Changes to an antibody Fv against PII uridylyl-transferase

The target is PII uridylyl-transferase from Cyanophyceae: MNELYLNHPTFGLLYSLCQVDENQALFTTLYAQRLFFRVYFRPPDNSGDPAAMEELVFDPISRNEARQLIEEQMRLLRRAARQDELEQLQLIYKQTFS

The starting Fv, numbered sequentially along its heavy (H:) and light (L:) chains: VH: QVQLQESGPGLVKPSETLSLTCTVSGFSLFFYSIHWVRQAPGKGLEWLGVISNSGSTTYNTPFTSRLTISVDTSKNQFSLKLSSVTAADTAVYYCAREFIGYFSHWGQGTLVTVSS VL: EIVLTQSPDFQSVTPKEKVTITCRASQSIGTNLHWYQQKPDQSPKLLIKHATTLQSGIPSRFSGSGSGTDFTLTINSLEAEDAATYYCQQHVNSPATFGQGTKLEIK

All structures and binding effects described here are inferred by computation, and none is measured.

1. What does H:I34W/L:V92T do to the starting design? Prediction: The variant is superior by the score and becomes the parent, the design on which further changes are made. Neither isoleucine nor tryptophan at H:34 in CDR-H1 makes steady contact with the target. In CDR-L3, L:V92 grazes target A80 and A81, and the threonine grazes only A81. Elsewhere, the backbone of H:Q1 gains a hydrogen bond to target E54. These small differences do not explain the gain or show which change supplies it.

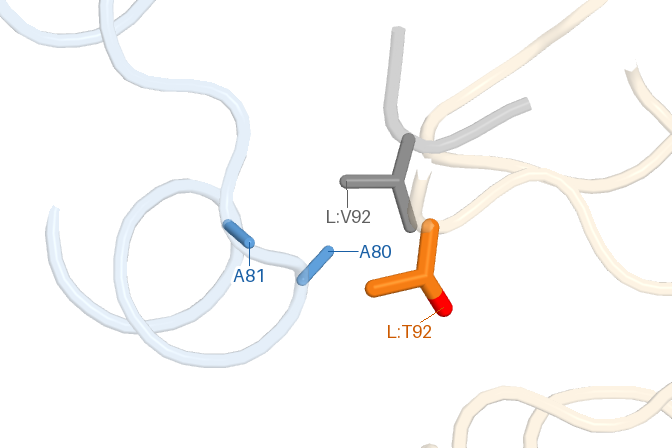
L:V92T beside target A80 and A81, with the old side chain gray, the new one orange and target residues blue. Here and below, any dashes link polar atoms that lie close in one sampled model; some don't hold up in repeat predictions, and the text doesn't count them.

2. How does H:I100S/L:Q55V compare with the parent? Prediction: Predicted binding is weaker, so the parent stays. H:I100 in CDR-H3 rests against the helical target residues L76 and L77, and L:Q55 in CDR-L2 hydrogen-bonds to target E22. The variant cannot be placed reliably on the target, so its contacts are unknown. Serine offers little hydrophobic surface and the valine side chain cannot hydrogen-bond, so either change could be costly.

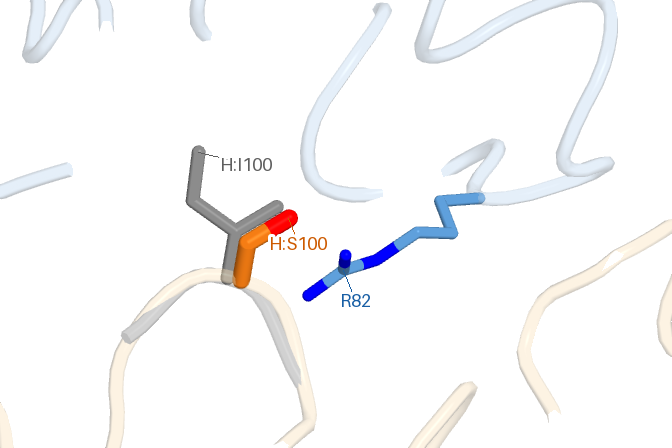
H:I100S with target R82, the old binder laid onto the new pose.

3. What follows from H:F30L/H:F99Q? Prediction: This pair is far inferior by the score and is dropped. In the parent, H:F30 in CDR-H1 touches target N2, while H:F99 in CDR-H3 lies across target Q19, D21 and E22. No dependable binding arrangement emerges for the variant. A broad ring may cover that stretch better than flexible glutamine, although the two changes cannot be judged separately.

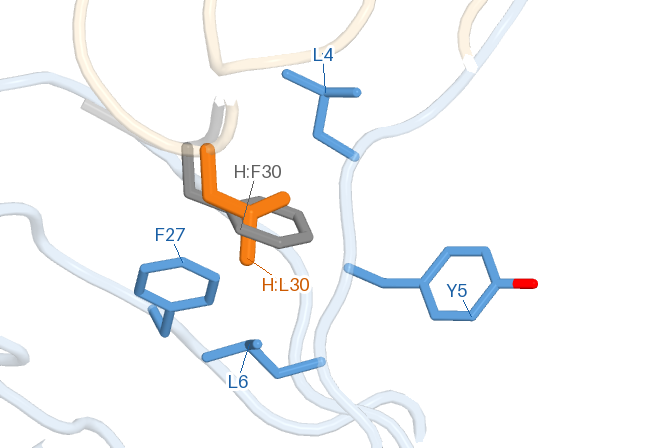
H:F30L with target L4, Y5, L6 and F27, the old binder overlaid on the new pose.

4. How does the Fv fare with H:F31N/H:E98W? Prediction: Binding is expected to be much weaker, and neither change is kept. H:F31 in CDR-H1 contacts target S16, C18 and A25, and H:E98 in CDR-H3 forms a salt bridge with target R82. The variant's placement is uncertain. Tryptophan cannot supply the negative charge that pairs with the arginine, and asparagine probably suits the largely nonpolar patch poorly.

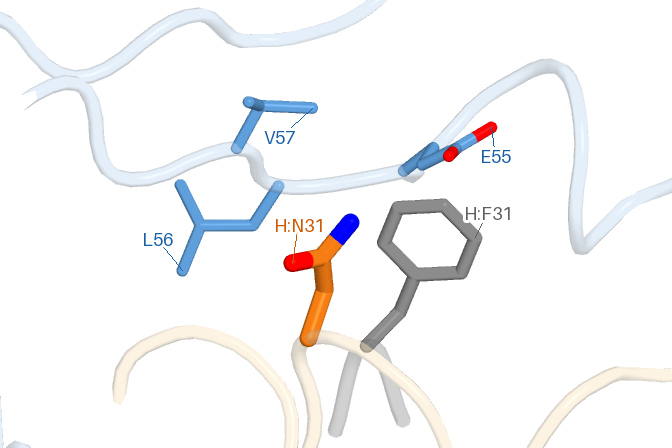
H:F31N with target E55, L56 and V57, the old binder superimposed on the new pose.

5. What is the effect of H:Y32F/H:E98R? Prediction: By the score, the variant is far inferior, and the parent stands. H:Y32 in CDR-H1 lies against target Q19, and phenylalanine keeps its ring without the hydroxyl. Arginine at H:98 reverses the charge that pairs with target R82. Repulsion is a plausible cause, but there is no trustworthy structure of the variant complex to support it.

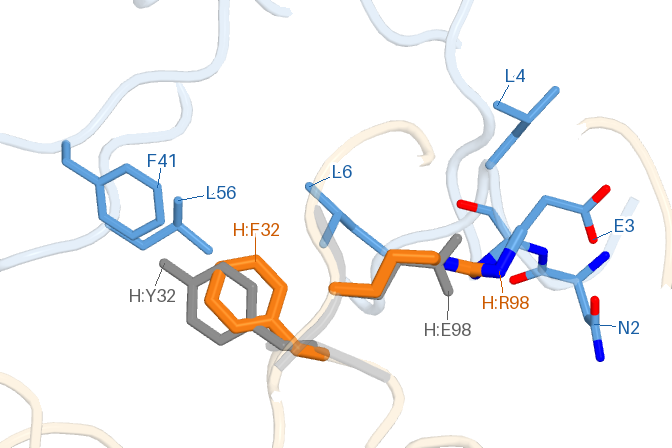
H:Y32F/H:E98R with target N2, E3, L4, L6, F41 and L56, the old binder laid onto the new pose.

6. Where does H:S28P/L:N93S leave the design? Prediction: Predicted binding is about the same, and the parent is retained. H:S28 in CDR-H1 only brushes target N2 and E3, and proline makes no lasting contact. Position L:93 in CDR-L3 has no steady partner with either side chain. The tie suggests that neither side chain contributes much in this parent.

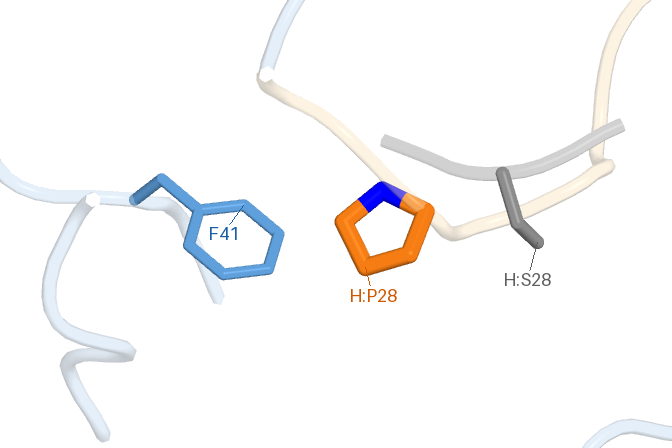
H:S28P with target F41, the old binder overlaid on the new pose.

7. What happens with H:F31W/H:G101P? Prediction: Much weaker predicted binding rules this variant out. The parent's H:F31 sits against target S16, C18 and A25, while H:G101 in CDR-H3 just reaches target R82. The new contacts cannot be assigned with confidence. Tryptophan may be too bulky for its site, or proline may forbid a loop shape that glycine allows.

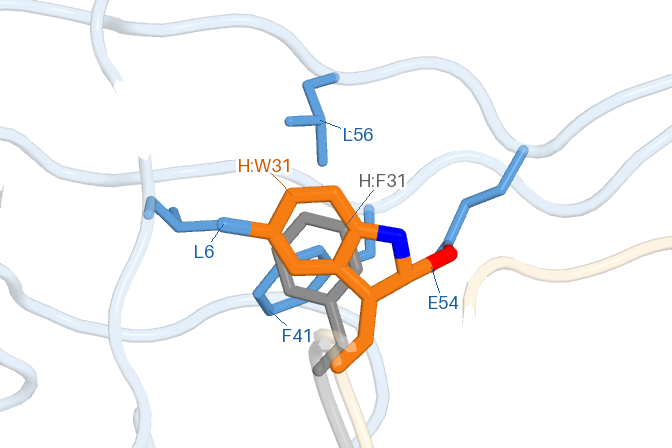
H:F31W with target L6, F41, E54 and L56, the old binder superimposed on the new pose.

8. How does H:E98R/H:F99Y, within CDR-H3, turn out? Prediction: It is far inferior by the score and is discarded. The changes replace the acid paired with target R82 and add a hydroxyl to the ring covering target Q19, D21 and E22. No reliable pose results. Every variant so far that replaces H:E98 does much worse, which suggests the salt bridge matters, though each carries a second change.

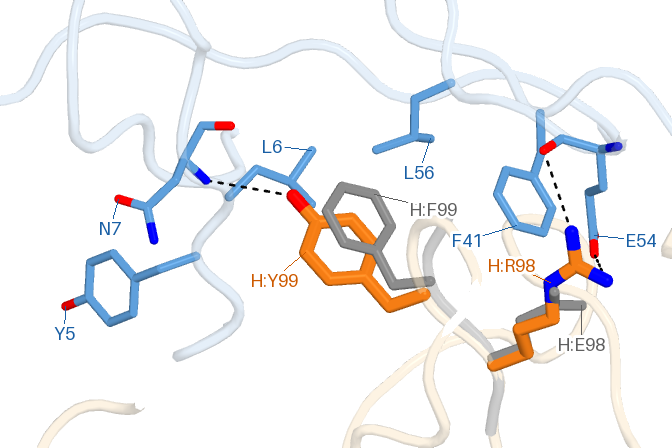
H:E98R/H:F99Y with target Y5, L6, N7, F41, E54 and L56, the old binder laid onto the new pose.

9. What comes of H:I100V/L:N32W? Prediction: The parent stays, since predicted binding is much weaker. Valine shortens the side chain that meets target L76 and L77. Tryptophan greatly enlarges L:N32, a CDR-L1 residue lying against target A80. Looser packing or crowding along this helix could be responsible, but the variant's position is too uncertain to tell.

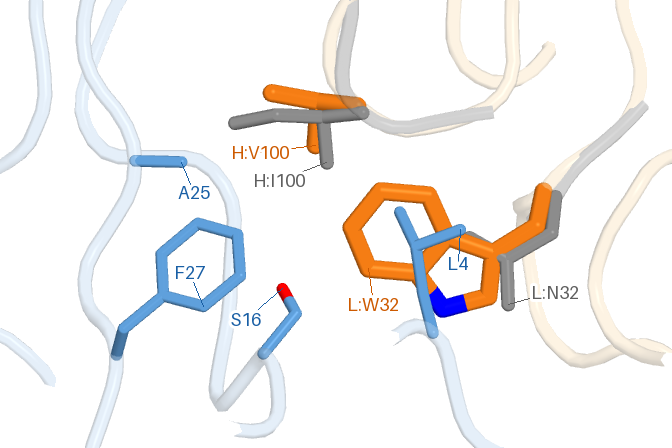
H:I100V/L:N32W with target L4, S16, A25 and F27, the old binder overlaid on the new pose.

10. How does the design respond to H:F31I/H:Y32H? Prediction: The variant is roughly level by the score and is not adopted. The pose shifts, and H:31 trades target S16, C18 and A25 for target L4 and Q19. Histidine at H:32 keeps the contact with Q19 and adds a hydrogen bond to it, while H:F27 gains contact with target L56. CDR-H1 appears able to fit this surface in more than one way.

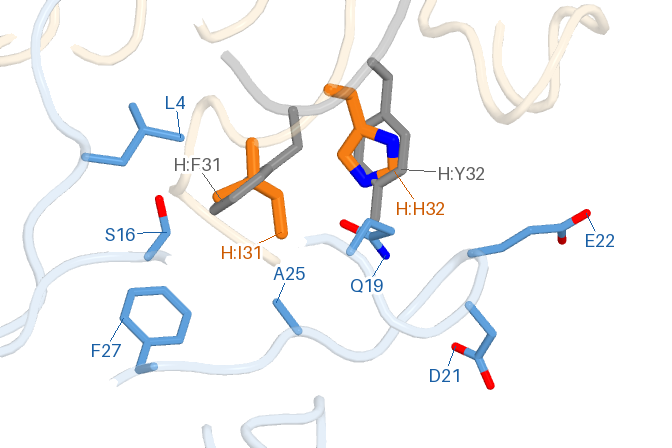
H:F31I/H:Y32H among target L4, S16, Q19, D21, E22, A25 and F27.

11. What does H:F31L/H:H105Q do? Prediction: Predicted binding is stronger, and this variant becomes the parent. Leucine at H:31 leaves target S16, C18 and A25 to settle against target L4, and its backbone hydrogen-bonds to target Q19. In CDR-H3, H:H105 only skims target E22 and N23, and glutamine has no steady contact. The hydrophobic pairing of leucines may help, but isoleucine also reaches L4 in variant 10 without a net gain. Side-chain shape, the backbone bond or H:H105Q could make the difference.

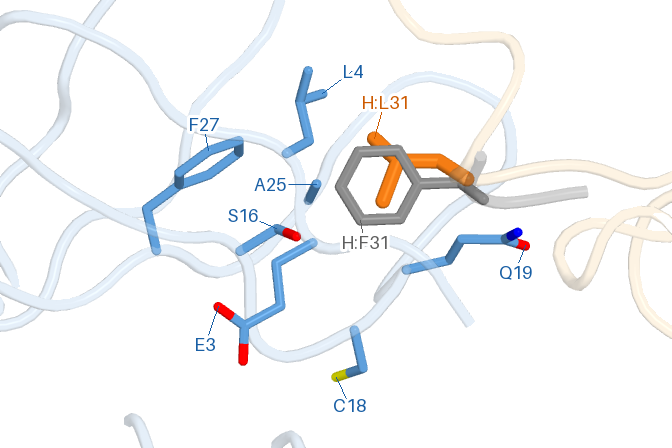
H:F31L among target E3, L4, S16, C18, Q19, A25 and F27.

12. How does L:N32I/L:T92S compare with this parent? Prediction: The pair is inferior by the score and is left behind. L:N32 touches target A80 and hydrogen-bonds to the backbone of target R79, whereas isoleucine keeps only the A80 contact. At L:92, faint contact with target A80 and A81 narrows to A81. Although H:F27 gains contact with target A25, losing a hydrogen-bond donor at the helix end may cost more.

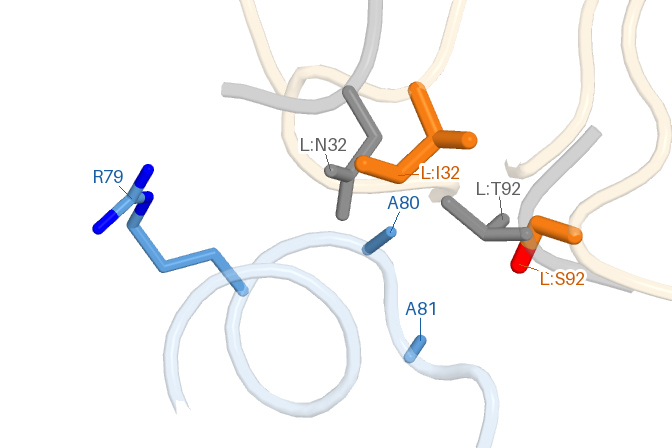
L:N32I/L:T92S beside target R79, A80 and A81.

13. What results from L:T31I/L:H91Y? Prediction: By the score, the variant is superior, and both changes are carried forward. In CDR-L1, L:T31 hardly reaches target R79, while isoleucine lies against R79 and A80 and makes a hydrogen bond with R79 between the two backbones. Tyrosine at L:91 in CDR-L3 keeps the hydrogen bond from its backbone to target R82 and adds packing against that residue. The pose shifts: the backbone bond to target E54 passes from H:Q1 to H:S28, H:L31 meets target F41, and H:Y32 meets target E22. L:N32 now bonds to the backbone of A80 instead of R79, and H:R97 loses its bond to the E22 backbone. Fuller coverage of the helix end probably helps, though neither change can be credited alone.

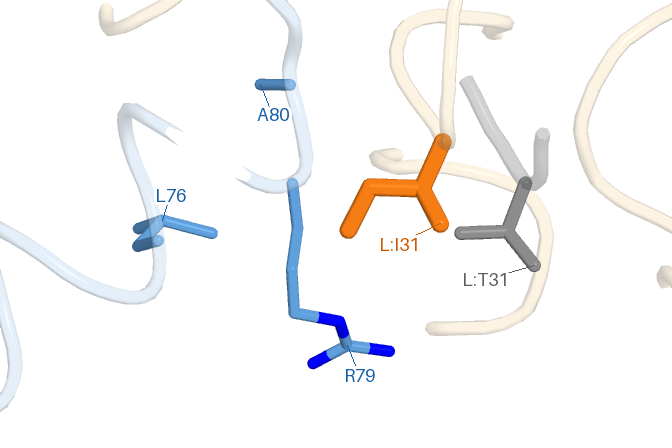
L:T31I beside target L76, R79 and A80.

14. How does H:F99Y/L:T92V fare? Prediction: Modelled binding is weaker, so the parent is unchanged. Tyrosine keeps the ring contacts with target Q19, D21 and E22 and adds hydrogen bonds to target Q73 and the D21 backbone. Valine loses the contact L:T92 makes with target A81. As the pose shifts, H:R97 exchanges its salt bridge with E22 for hydrogen bonds to the E22 backbone and target N23. H:L31 regains its backbone bond to Q19 but leaves target F41, and H:S28 loses its bond to target E54. The added hydrogen bonds apparently fail to repay these losses.

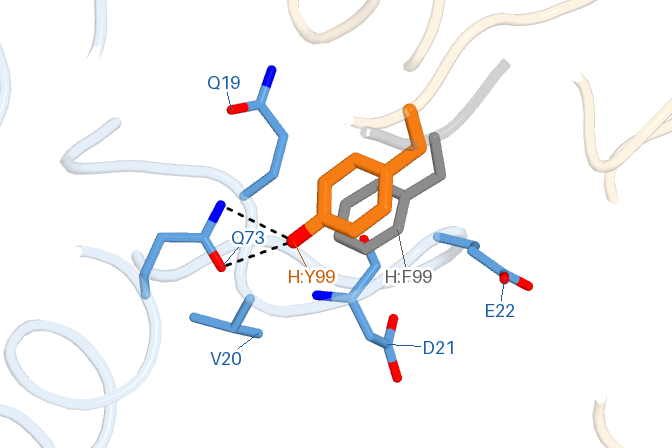
H:F99Y with target Q19, V20, D21, E22 and Q73.

15. What is the outcome of L:N32W/L:T92M? Prediction: The variant is far inferior by the score and is not kept. L:N32 contacts target A80 and bonds to its backbone, while tryptophan contacts target R79 and A80 and bonds to the R79 backbone. Methionine at L:92 gives up target A81 and only grazes A80. The pose moves, giving target E22 a salt bridge with L:K49 and a hydrogen bond with L:Q55. However, H:S28 loses its bond to target E54, and H:L31 and H:Y32 lose their packing against target F41 and E22, respectively. The added bulk may push the Fv into a position that suits CDR-H1 less well.

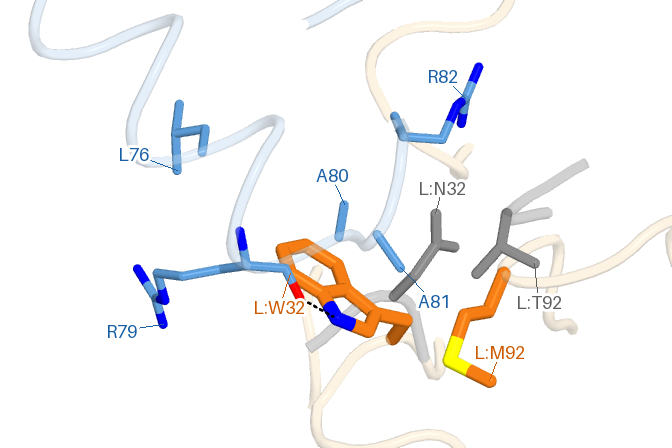
L:N32W/L:T92M with target L76, R79, A80, A81 and R82.

The best design overall is variant 13, carrying H:F31L/H:I34W/H:H105Q and L:T31I/L:H91Y/L:V92T. It is far superior to the start by the score, and its interface is predicted with moderate confidence.

Its sequence: VH: QVQLQESGPGLVKPSETLSLTCTVSGFSLFLYSWHWVRQAPGKGLEWLGVISNSGSTTYNTPFTSRLTISVDTSKNQFSLKLSSVTAADTAVYYCAREFIGYFSQWGQGTLVTVSS VL: EIVLTQSPDFQSVTPKEKVTITCRASQSIGINLHWYQQKPDQSPKLLIKHATTLQSGIPSRFSGSGSGTDFTLTINSLEAEDAATYYCQQYTNSPATFGQGTKLEIK

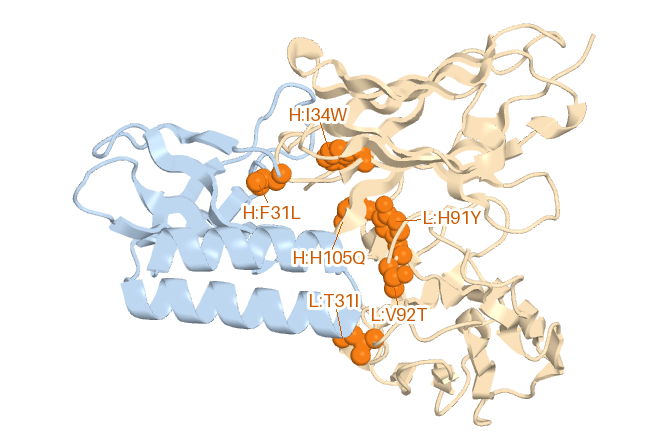
The final complex, with the target pale blue, the binder pale orange and side chains that differ from the start as orange spheres.

What does this target want from a binder? Because the changes come in pairs, preferences at single positions are inferences. Around the target's helix, the predictions favor an acid at H:98 for R82, a hydrophobic isoleucine at H:100 for L76 and L77, and isoleucine at L:31 with tyrosine at L:91 to cover R79, A80 and R82. They also favor compact polar residues nearby, asparagine at L:32 and threonine at L:92.

Across the target's strands and adjoining loop, the predictions favor leucine at H:31 against L4 and F41, and phenylalanine at H:99 over Q19, D21 and E22. Target E22 is also held by H:Y32, H:R97, H:Y102 and H:S104. The predictions argue against removing or reversing the charge at H:98, shrinking H:I100, placing tryptophan at H:31 or L:32, and gaining local hydrogen bonds at the expense of the wider fit.